# Side-chain swaps in a minibinder against a bacterial toxin 50 domain-containing protein

The target is a bacterial toxin 50 domain-containing protein.

Target sequence: MHEILIGLYHLVAVGPLPTGTFVRPIRQYNFASLEKLEQHFIKHGGEFKAENVNEYLNIGNYIIRSGYKVQYDYKGEMRTGYVSYFTNSSKGESKFGFVGTNNQGYITTIHVVSGKSFWRMLNGKGPIDKTINVVE

Starting binder: MLLSKEEIKELIKFNKKEQKKAKKKIKRLEKKAKKGDKKAAEELKGFRKYVKVHHMFYGRHILTQIALLLAQ

In silico complex, binder last:
């Protein structure tokens, strides 16, 4: 506990933080089908070291509830996504978790985005469909 | 995804070290920019922005994890 408190003090001293912690209402978000969940888990679950589809989905819901809400263009359609800090690589590069949703409210993807790629997306230097804007 | 107390401590230690590296880099770039190095001045502007964004995202994540730990 002491190291956590010291870390919090150091975190506050570095720069401004949003007031409080933000956890959106508990609402279970799902992929549009079990097949889509399974396919995305096979592809991206290892990025989060998720052991099963339930853990993978729980990680996605954490990102939705606790992350920053973003808007991004997906093939001409404006979509809502969510981004949370996740970890650092051994080289110190930040890694972020990203959840995309469609306009019906279904999760369309859960994957890791490298800090460099994420930085490009925030600055509009990536492909058009990867440019994102923080809205919360 | 709920981090354990030990995972939170480890993440805090790692990011504290990365913040020290960032401060050193900012100081180096500031020194070069003060001497008229325009390339360093441009890099410094971009790097300060990166550090601010990183702090925003990391801070939200770690505060959320601590709140979740305390709510158990």
């Amino acid at each position: 506990m002491h190291e956590i408190l010291i870390g919090l003090y150091h975190l506050v001293a570095v720069g401004p933080l949003p007031t409080g912690t933000f956890v959106r209402p508990i609402r279970q978000y799902n992929f549009a089908s079990l097949e889509k969940l399974e396919q995305h888990f096979i592809k991206h679950g290892g990025e989060f070291k998720a052991e099963n589809v339930n853990e993978y989905l729980n990680i996605g819901n954490y990102i939705i509830r606790s992350g920053y809400k973003v808007q991004y263009d997906y093939k001409g359609e404006m979509r809502t996504g969510y981004v949370s800090y996740f970890t650092n690589s051994s080289k110190g590069e930040s890694k972020f978790g990203f959840v995309g949703t469609n306009n019906q409210g279904y999760i369309t993807t859960i994957h890791v985005v490298s800090g460099k790629s994420f930085w490009r997306m925030l600055n509009g230097k990536g492909p058009i469909d990867k440019t994102i804007n923080v809205v919360e | 995804m709920l981090l354990s107390k030990e995972e939170i401590k480890e993440l805090i230690k790692f990011n504290k070290k990365e913040q020290k590296k960032a401060k050193k880099k900012i100081k180096r770039l500031e020194k070069k920019a003060k001497k008229g190095d325009k390339k360093a001045a441009e890099e410094l502007k971009g790097f300060r922005k990166y550090v601010k964004v990183h702090h925003m995202f990391y801070g939200r994540h770690i505060l959320t994890q601590i709140a979740l730990l305390l709510a158990q």

All structures and outcomes here are computed predictions, not laboratory measurements.

## Trial 1: F57->Y

What happens when F57->Y adds a hydroxyl to a ring in the binder's second helix?

Prediction: Predicted affinity falls sharply. F57 nestles among target Y68, V83, F96 and F118, whereas the tyrosine variant cannot be placed reliably. This greasy pocket probably has no room or partner for a hydroxyl. The starting design remains the baseline.

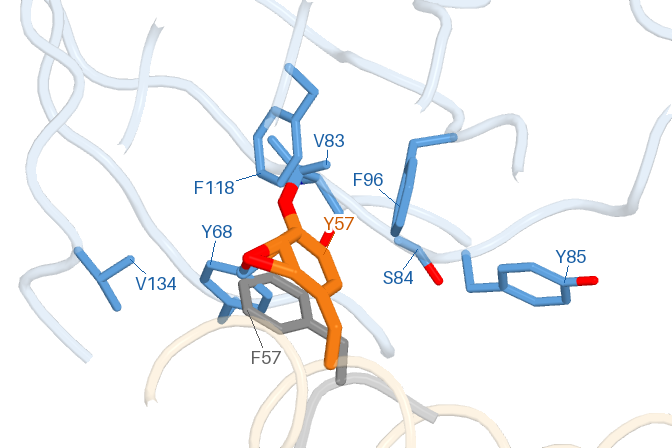
F57->Y near target Y68, V83, F96 and F118, with the old side chain gray, the new one orange and target residues blue. Dashes in these pictures mark polar contacts in a single prediction; the text follows the consensus of the predictions, so the two can differ.

## Trial 2: R60->N

How does the binder fare with R60->N, a shorter, neutral side chain in helix 2?

Prediction: It scores far below the baseline. R60 hydrogen-bonds to the backbone of target S66 and G67 and lies against Y68. With asparagine, no dependable binding arrangement emerges. Arginine's reach seems to outweigh any repulsion from the target's nearby R24.

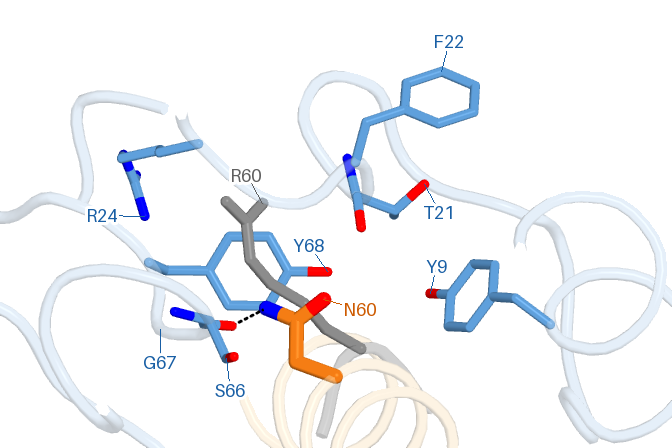
R60->N beside target R24, S66, G67 and Y68.

## Trial 3: L11->Q

L11->Q makes a position in binder helix 1 polar. What follows?

Prediction: Predicted affinity rises greatly. Leucine rests against target Y85, while glutamine hydrogen-bonds to the backbone of target F86. Its amide plausibly satisfies an exposed backbone group on that strand, which leucine cannot do. Binder L63 also gains contact with target F22. Q11 joins the baseline.

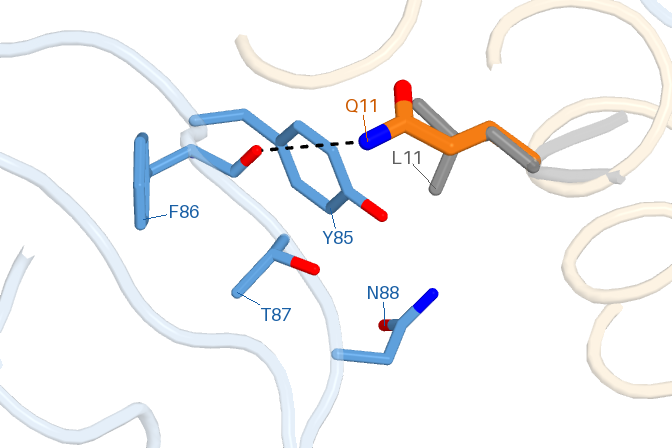
L11->Q alongside target Y85, F86, T87 and N88.

## Trial 4: L63->R

What does L63->R do by adding a positive charge to binder helix 2?

Prediction: The variant is expected to be a stronger binder. L63 contacts target L11 and F22, but arginine only grazes target P18. Binder I12 and K16 also lose their contacts with target G7 and H10, respectively. These losses do not explain the gain. R63 is carried forward with Q11.

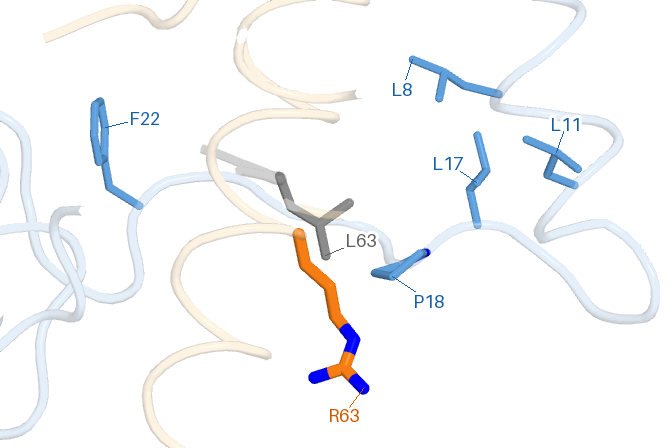
L63->R with target L11, P18 and F22.

## Trial 5: R60->H

Where does R60->H, which puts a compact polar ring in binder helix 2, rank?

Prediction: It scores far below the baseline. There, R60 touches target V23, S66 and Y68, hydrogen-bonds to the G67 backbone and forms a salt bridge with E136. Histidine meets target F22, Y68 and the S66 backbone but lacks the bridge, and binder H61 loses contacts with target Y62. A short, mostly neutral ring apparently cannot span this site.

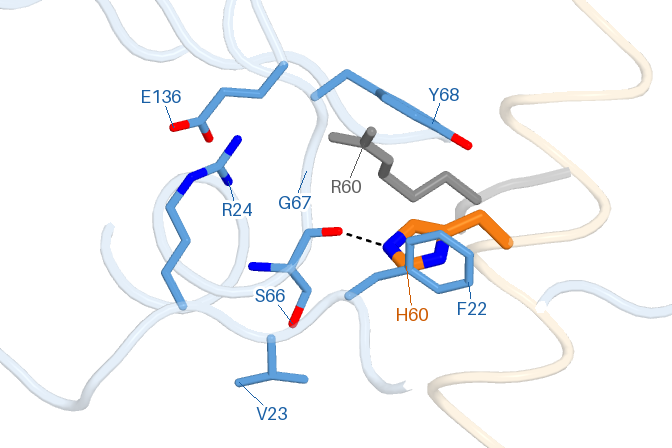
R60->H among target F22, S66, Y68 and E136.

## Trial 6: Y50->F

Y50->F removes a hydroxyl from binder helix 2. What is the effect?

Prediction: Predicted affinity is about unchanged. Tyrosine contacts target G115 and W119, and phenylalanine retains W119, so the hydroxyl appears dispensable. The baseline keeps Y50.

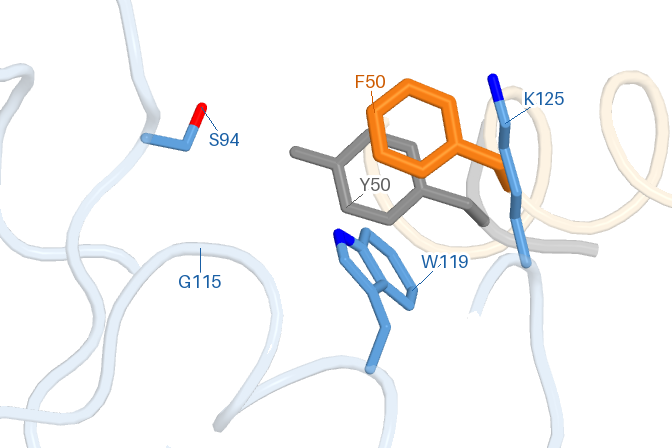
Y50->F near target G115 and W119.

## Trial 7: K5->A

What comes of K5->A, which removes a charge early in binder helix 1?

Prediction: The variant scores level with the baseline. Neither lysine nor alanine holds a lasting contact with the target here, so there is probably little to gain or lose. K5 stays.

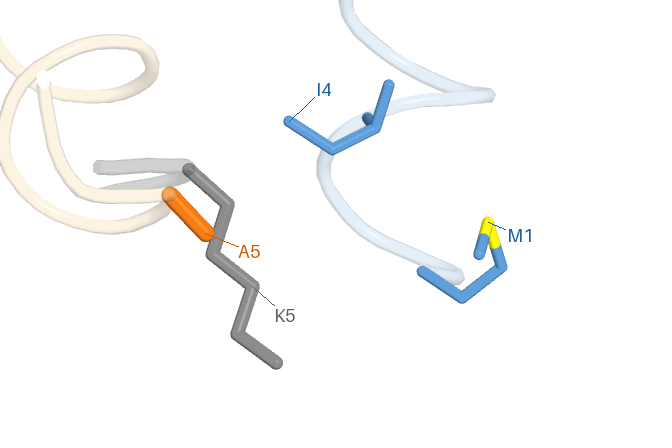
K5->A with target M1 and I4.

## Trial 8: N15->W

How does the binder respond to N15->W, a large aromatic group in helix 1?

Prediction: It is expected to be a much weaker binder. N15 hydrogen-bonds to target Y85, while tryptophan finds no consistent partner. Farther away, binder F57 loses target V134, and binder H61 loses its backbone hydrogen bond to target Y62. The added bulk may disturb how the helices sit.

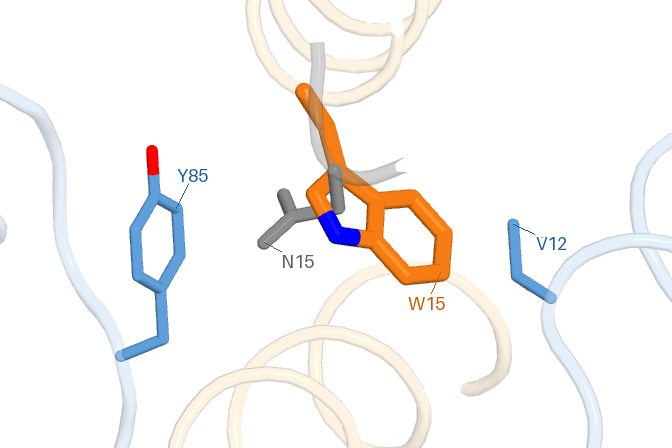
N15->W near target V12 and Y85.

## Trial 9: R60->L

R60->L trades charge for hydrocarbon in binder helix 2. How does it compare?

Prediction: Predicted affinity falls steeply. Leucine touches target P18, G67 and Y68, but cannot reproduce arginine's hydrogen bond to G67 or salt bridge to E136. The binder shifts, and its H61 and Q65 lose packing against target Y62. Nonpolar contact alone seems insufficient here.

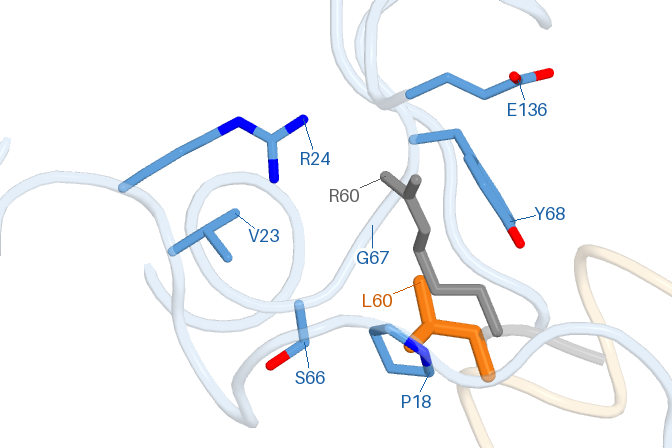
R60->L amid target P18, G67, Y68 and E136.

## Trial 10: Y50->R

What if Y50->R replaces a ring in binder helix 2 with a flexible, charged chain?

Prediction: Predicted affinity holds roughly steady. Arginine gives up tyrosine's contact with target G115 but still lies against W119. That tryptophan's broad face seems to accept quite different partners. Y50 is retained.

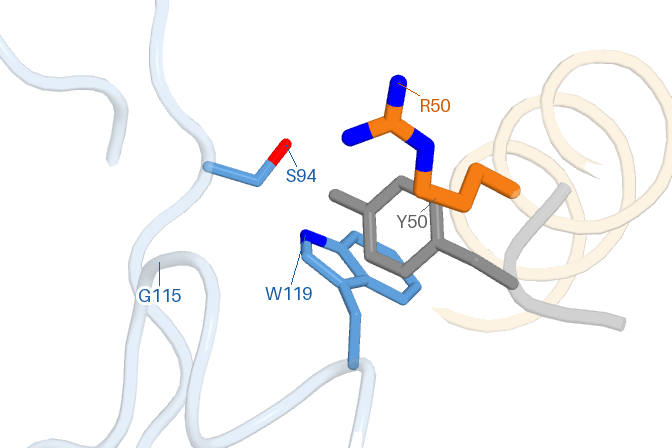
Y50->R beside target S94, G115 and W119.

## Trial 11: F57->P

What results when F57->P places proline in binder helix 2?

Prediction: The variant scores far below the baseline. F57 fills the pocket of target Y68, V83, F96, F118 and V134, while the proline variant's placement is uncertain. Proline lacks a backbone NH, so it likely distorts the helix as well as underfilling the pocket.

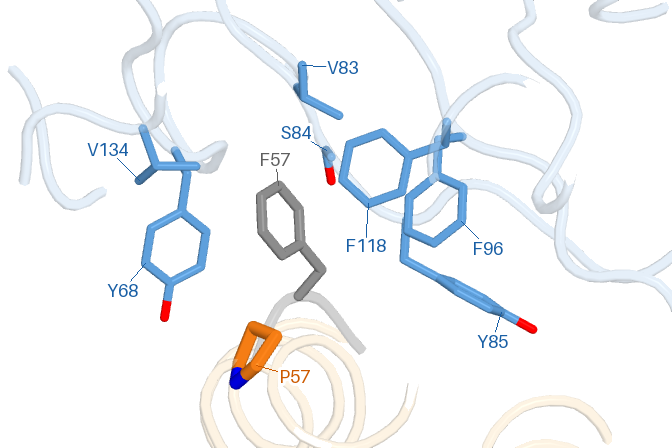
F57->P, laid onto the earlier design's pose, with target Y68, V83, F96 and F118.

## Trial 12: R60->V

How does R60->V, a small branched side chain in binder helix 2, perform?

Prediction: A much weaker binder is expected. Of arginine's target partners, valine keeps only Y68, and the binder moves, loosening its hold on target Y62. As with the other replacements, the likely cause is losing a long chain with a charged, hydrogen-bonding tip.

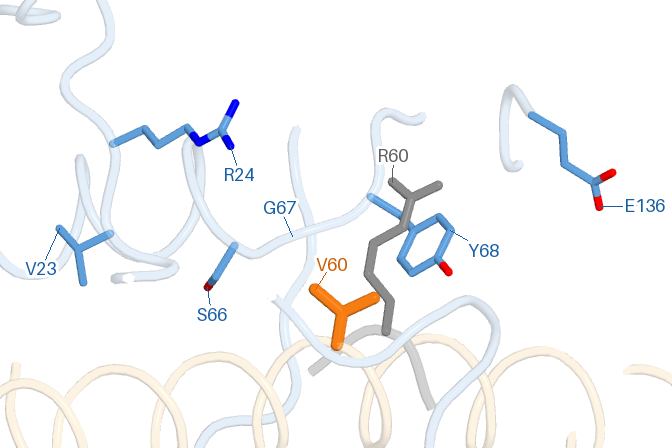
R60->V with target G67, Y68 and E136.

## Trial 13: H61->L

H61->L puts an aliphatic side chain in binder helix 2. What is the outcome?

Prediction: Predicted affinity falls a long way. H61 sits against target Y62 and Y85, hydrogen-bonding to Y62 and the Y85 backbone. The leucine variant yields no trustworthy complex, perhaps because it offers neither a flat ring nor polar side-chain atoms.

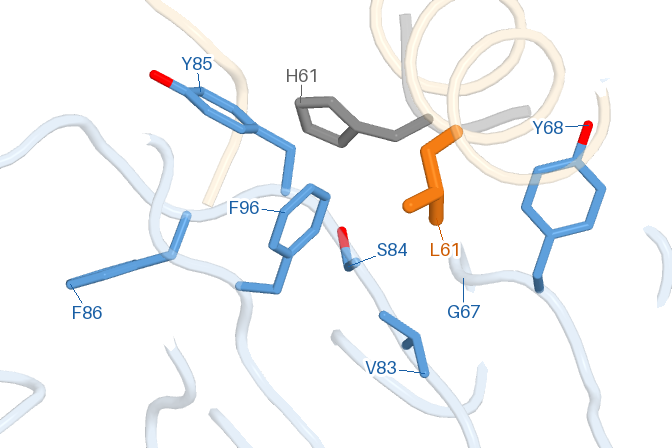
H61->L near target S84, Y85 and F86.

## Trial 14: H61->F

And what of H61->F, a nonpolar ring at the same binder position?

Prediction: It scores below the baseline. Phenylalanine stays against target Y85 but loses histidine's hydrogen bonds. The binder shifts, and its Q11 switches from the target's F86 backbone to N88. The milder loss than with leucine suggests that a ring does part of the job and histidine's nitrogens add to it.

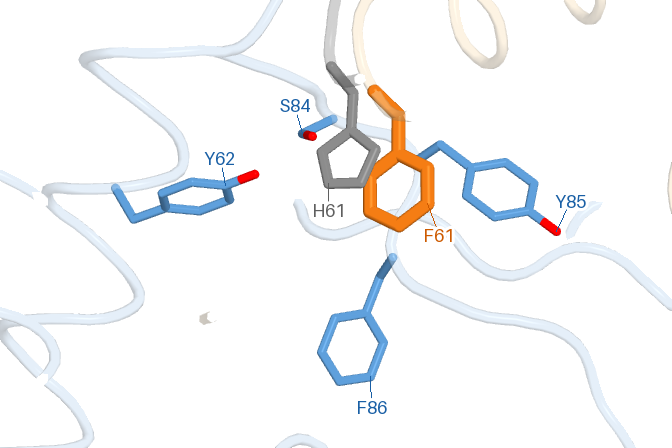
H61->F with target Y62, Y85 and F86.

## Trial 15: F57->I

What happens when F57->I exchanges a ring in binder helix 2 for a branched hydrocarbon?

Prediction: Predicted affinity rises. Isoleucine keeps target Y68, V83, F96 and F118, gives up V134 and adds S84 and Y85. Binder Q11 and N15 settle against target Y85, and the binder's backbone gains a hydrogen bond from G46 to target N123 while losing one from M56 to target Y68. A compact hydrophobic group may let the binder seat more closely. I57 joins Q11 and R63 in the baseline.

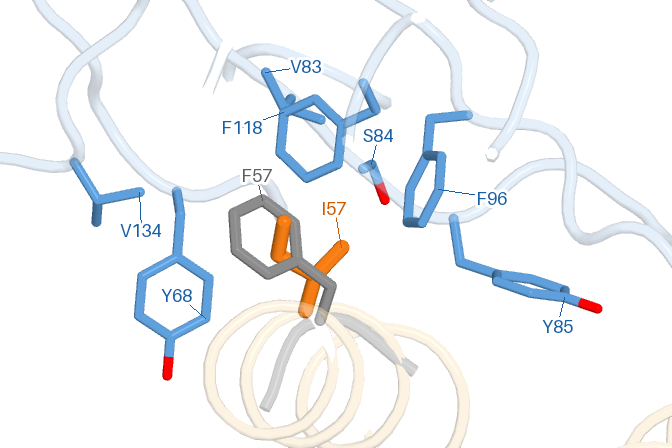
F57->I among target Y68, V83, S84, Y85, F96 and F118.

## Trial 16: F14->G

F14->G removes a side chain from binder helix 1. Where does that leave the design?

Prediction: It scores about even with the baseline. F14 lies against target N88 and G92, whereas glycine merely brushes N88. Binder N15 loses target Y85, but binder E18 gains hydrogen bonds to target S94, which may compensate. F14 stays.

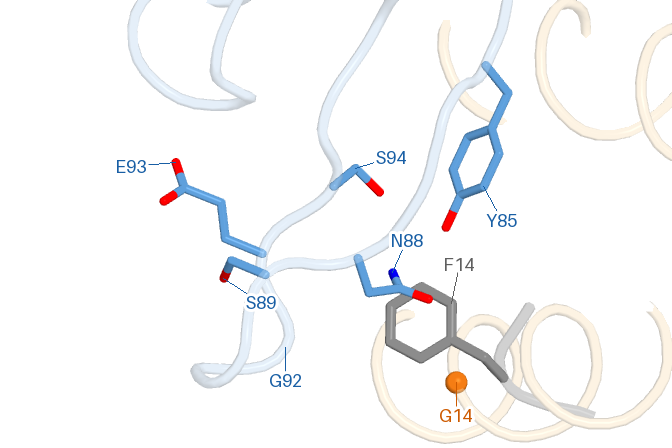
F14->G near target N88, G92 and S94.

## Trial 17: V53->L

What does V53->L do by lengthening a hydrophobic side chain in binder helix 2?

Prediction: Predicted affinity is essentially the same. Leucine keeps valine's contacts with target L122 and V134 but not F118. Binder N15 again loses target Y85, suggesting that this hydrogen bond is not essential. V53 is kept.

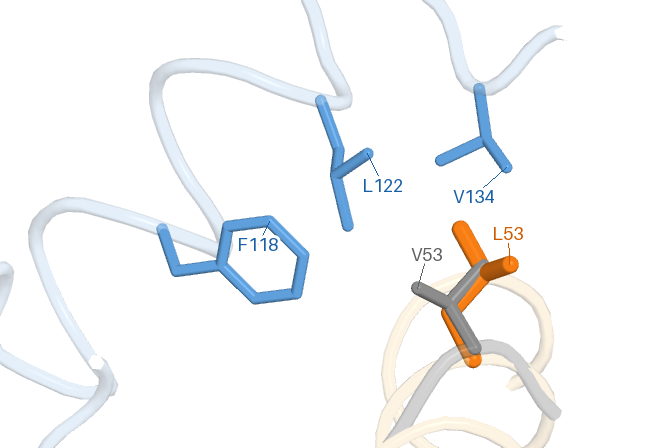
V53->L beside target F118, L122 and V134.

## The design with L11->Q, L63->R and F57->I

The best design carries these three swaps and is expected to be a far stronger binder than the start, with a confidently modelled interface.

Final binder: MLLSKEEIKEQIKFNKKEQKKAKKKIKRLEKKAKKGDKKAAEELKGFRKYVKVHHMIYGRHIRTQIALLLAQ

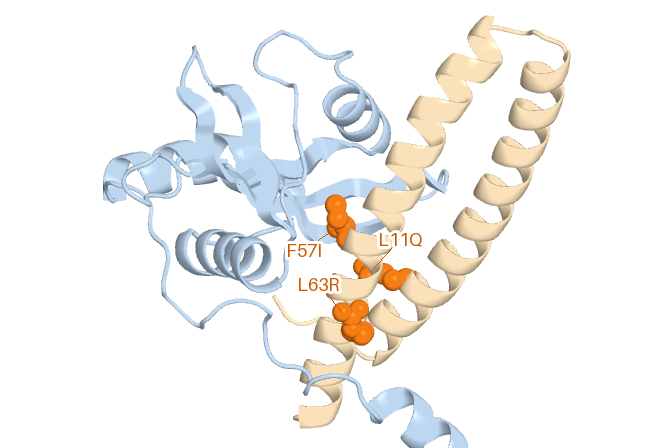
The whole final complex, with the target pale blue, the binder pale orange and side chains that differ from the start as orange spheres.

## What this target wants from a binder

The predictions favor an interface built on binder positions 57, 60 and 61. Position 57 needs a hydrophobic side chain for the pocket around target V83, F96 and F118, with isoleucine ahead of phenylalanine. Position 60 favors arginine, which reaches the target's G67 backbone and E136. Position 61 favors histidine, which combines ring packing with hydrogen bonding beside target Y62 and Y85.

Around this core, glutamine is strongly preferred to leucine at binder position 11, where it meets the target's F86 backbone. Arginine is preferred to leucine at 63, for reasons the contacts leave unclear. Binder positions 5, 14, 50 and 53 tolerate the swaps tried.

The predictions argue against tyrosine or proline at binder position 57, shorter neutral residues at 60, nonpolar replacements at 61 and tryptophan at 15.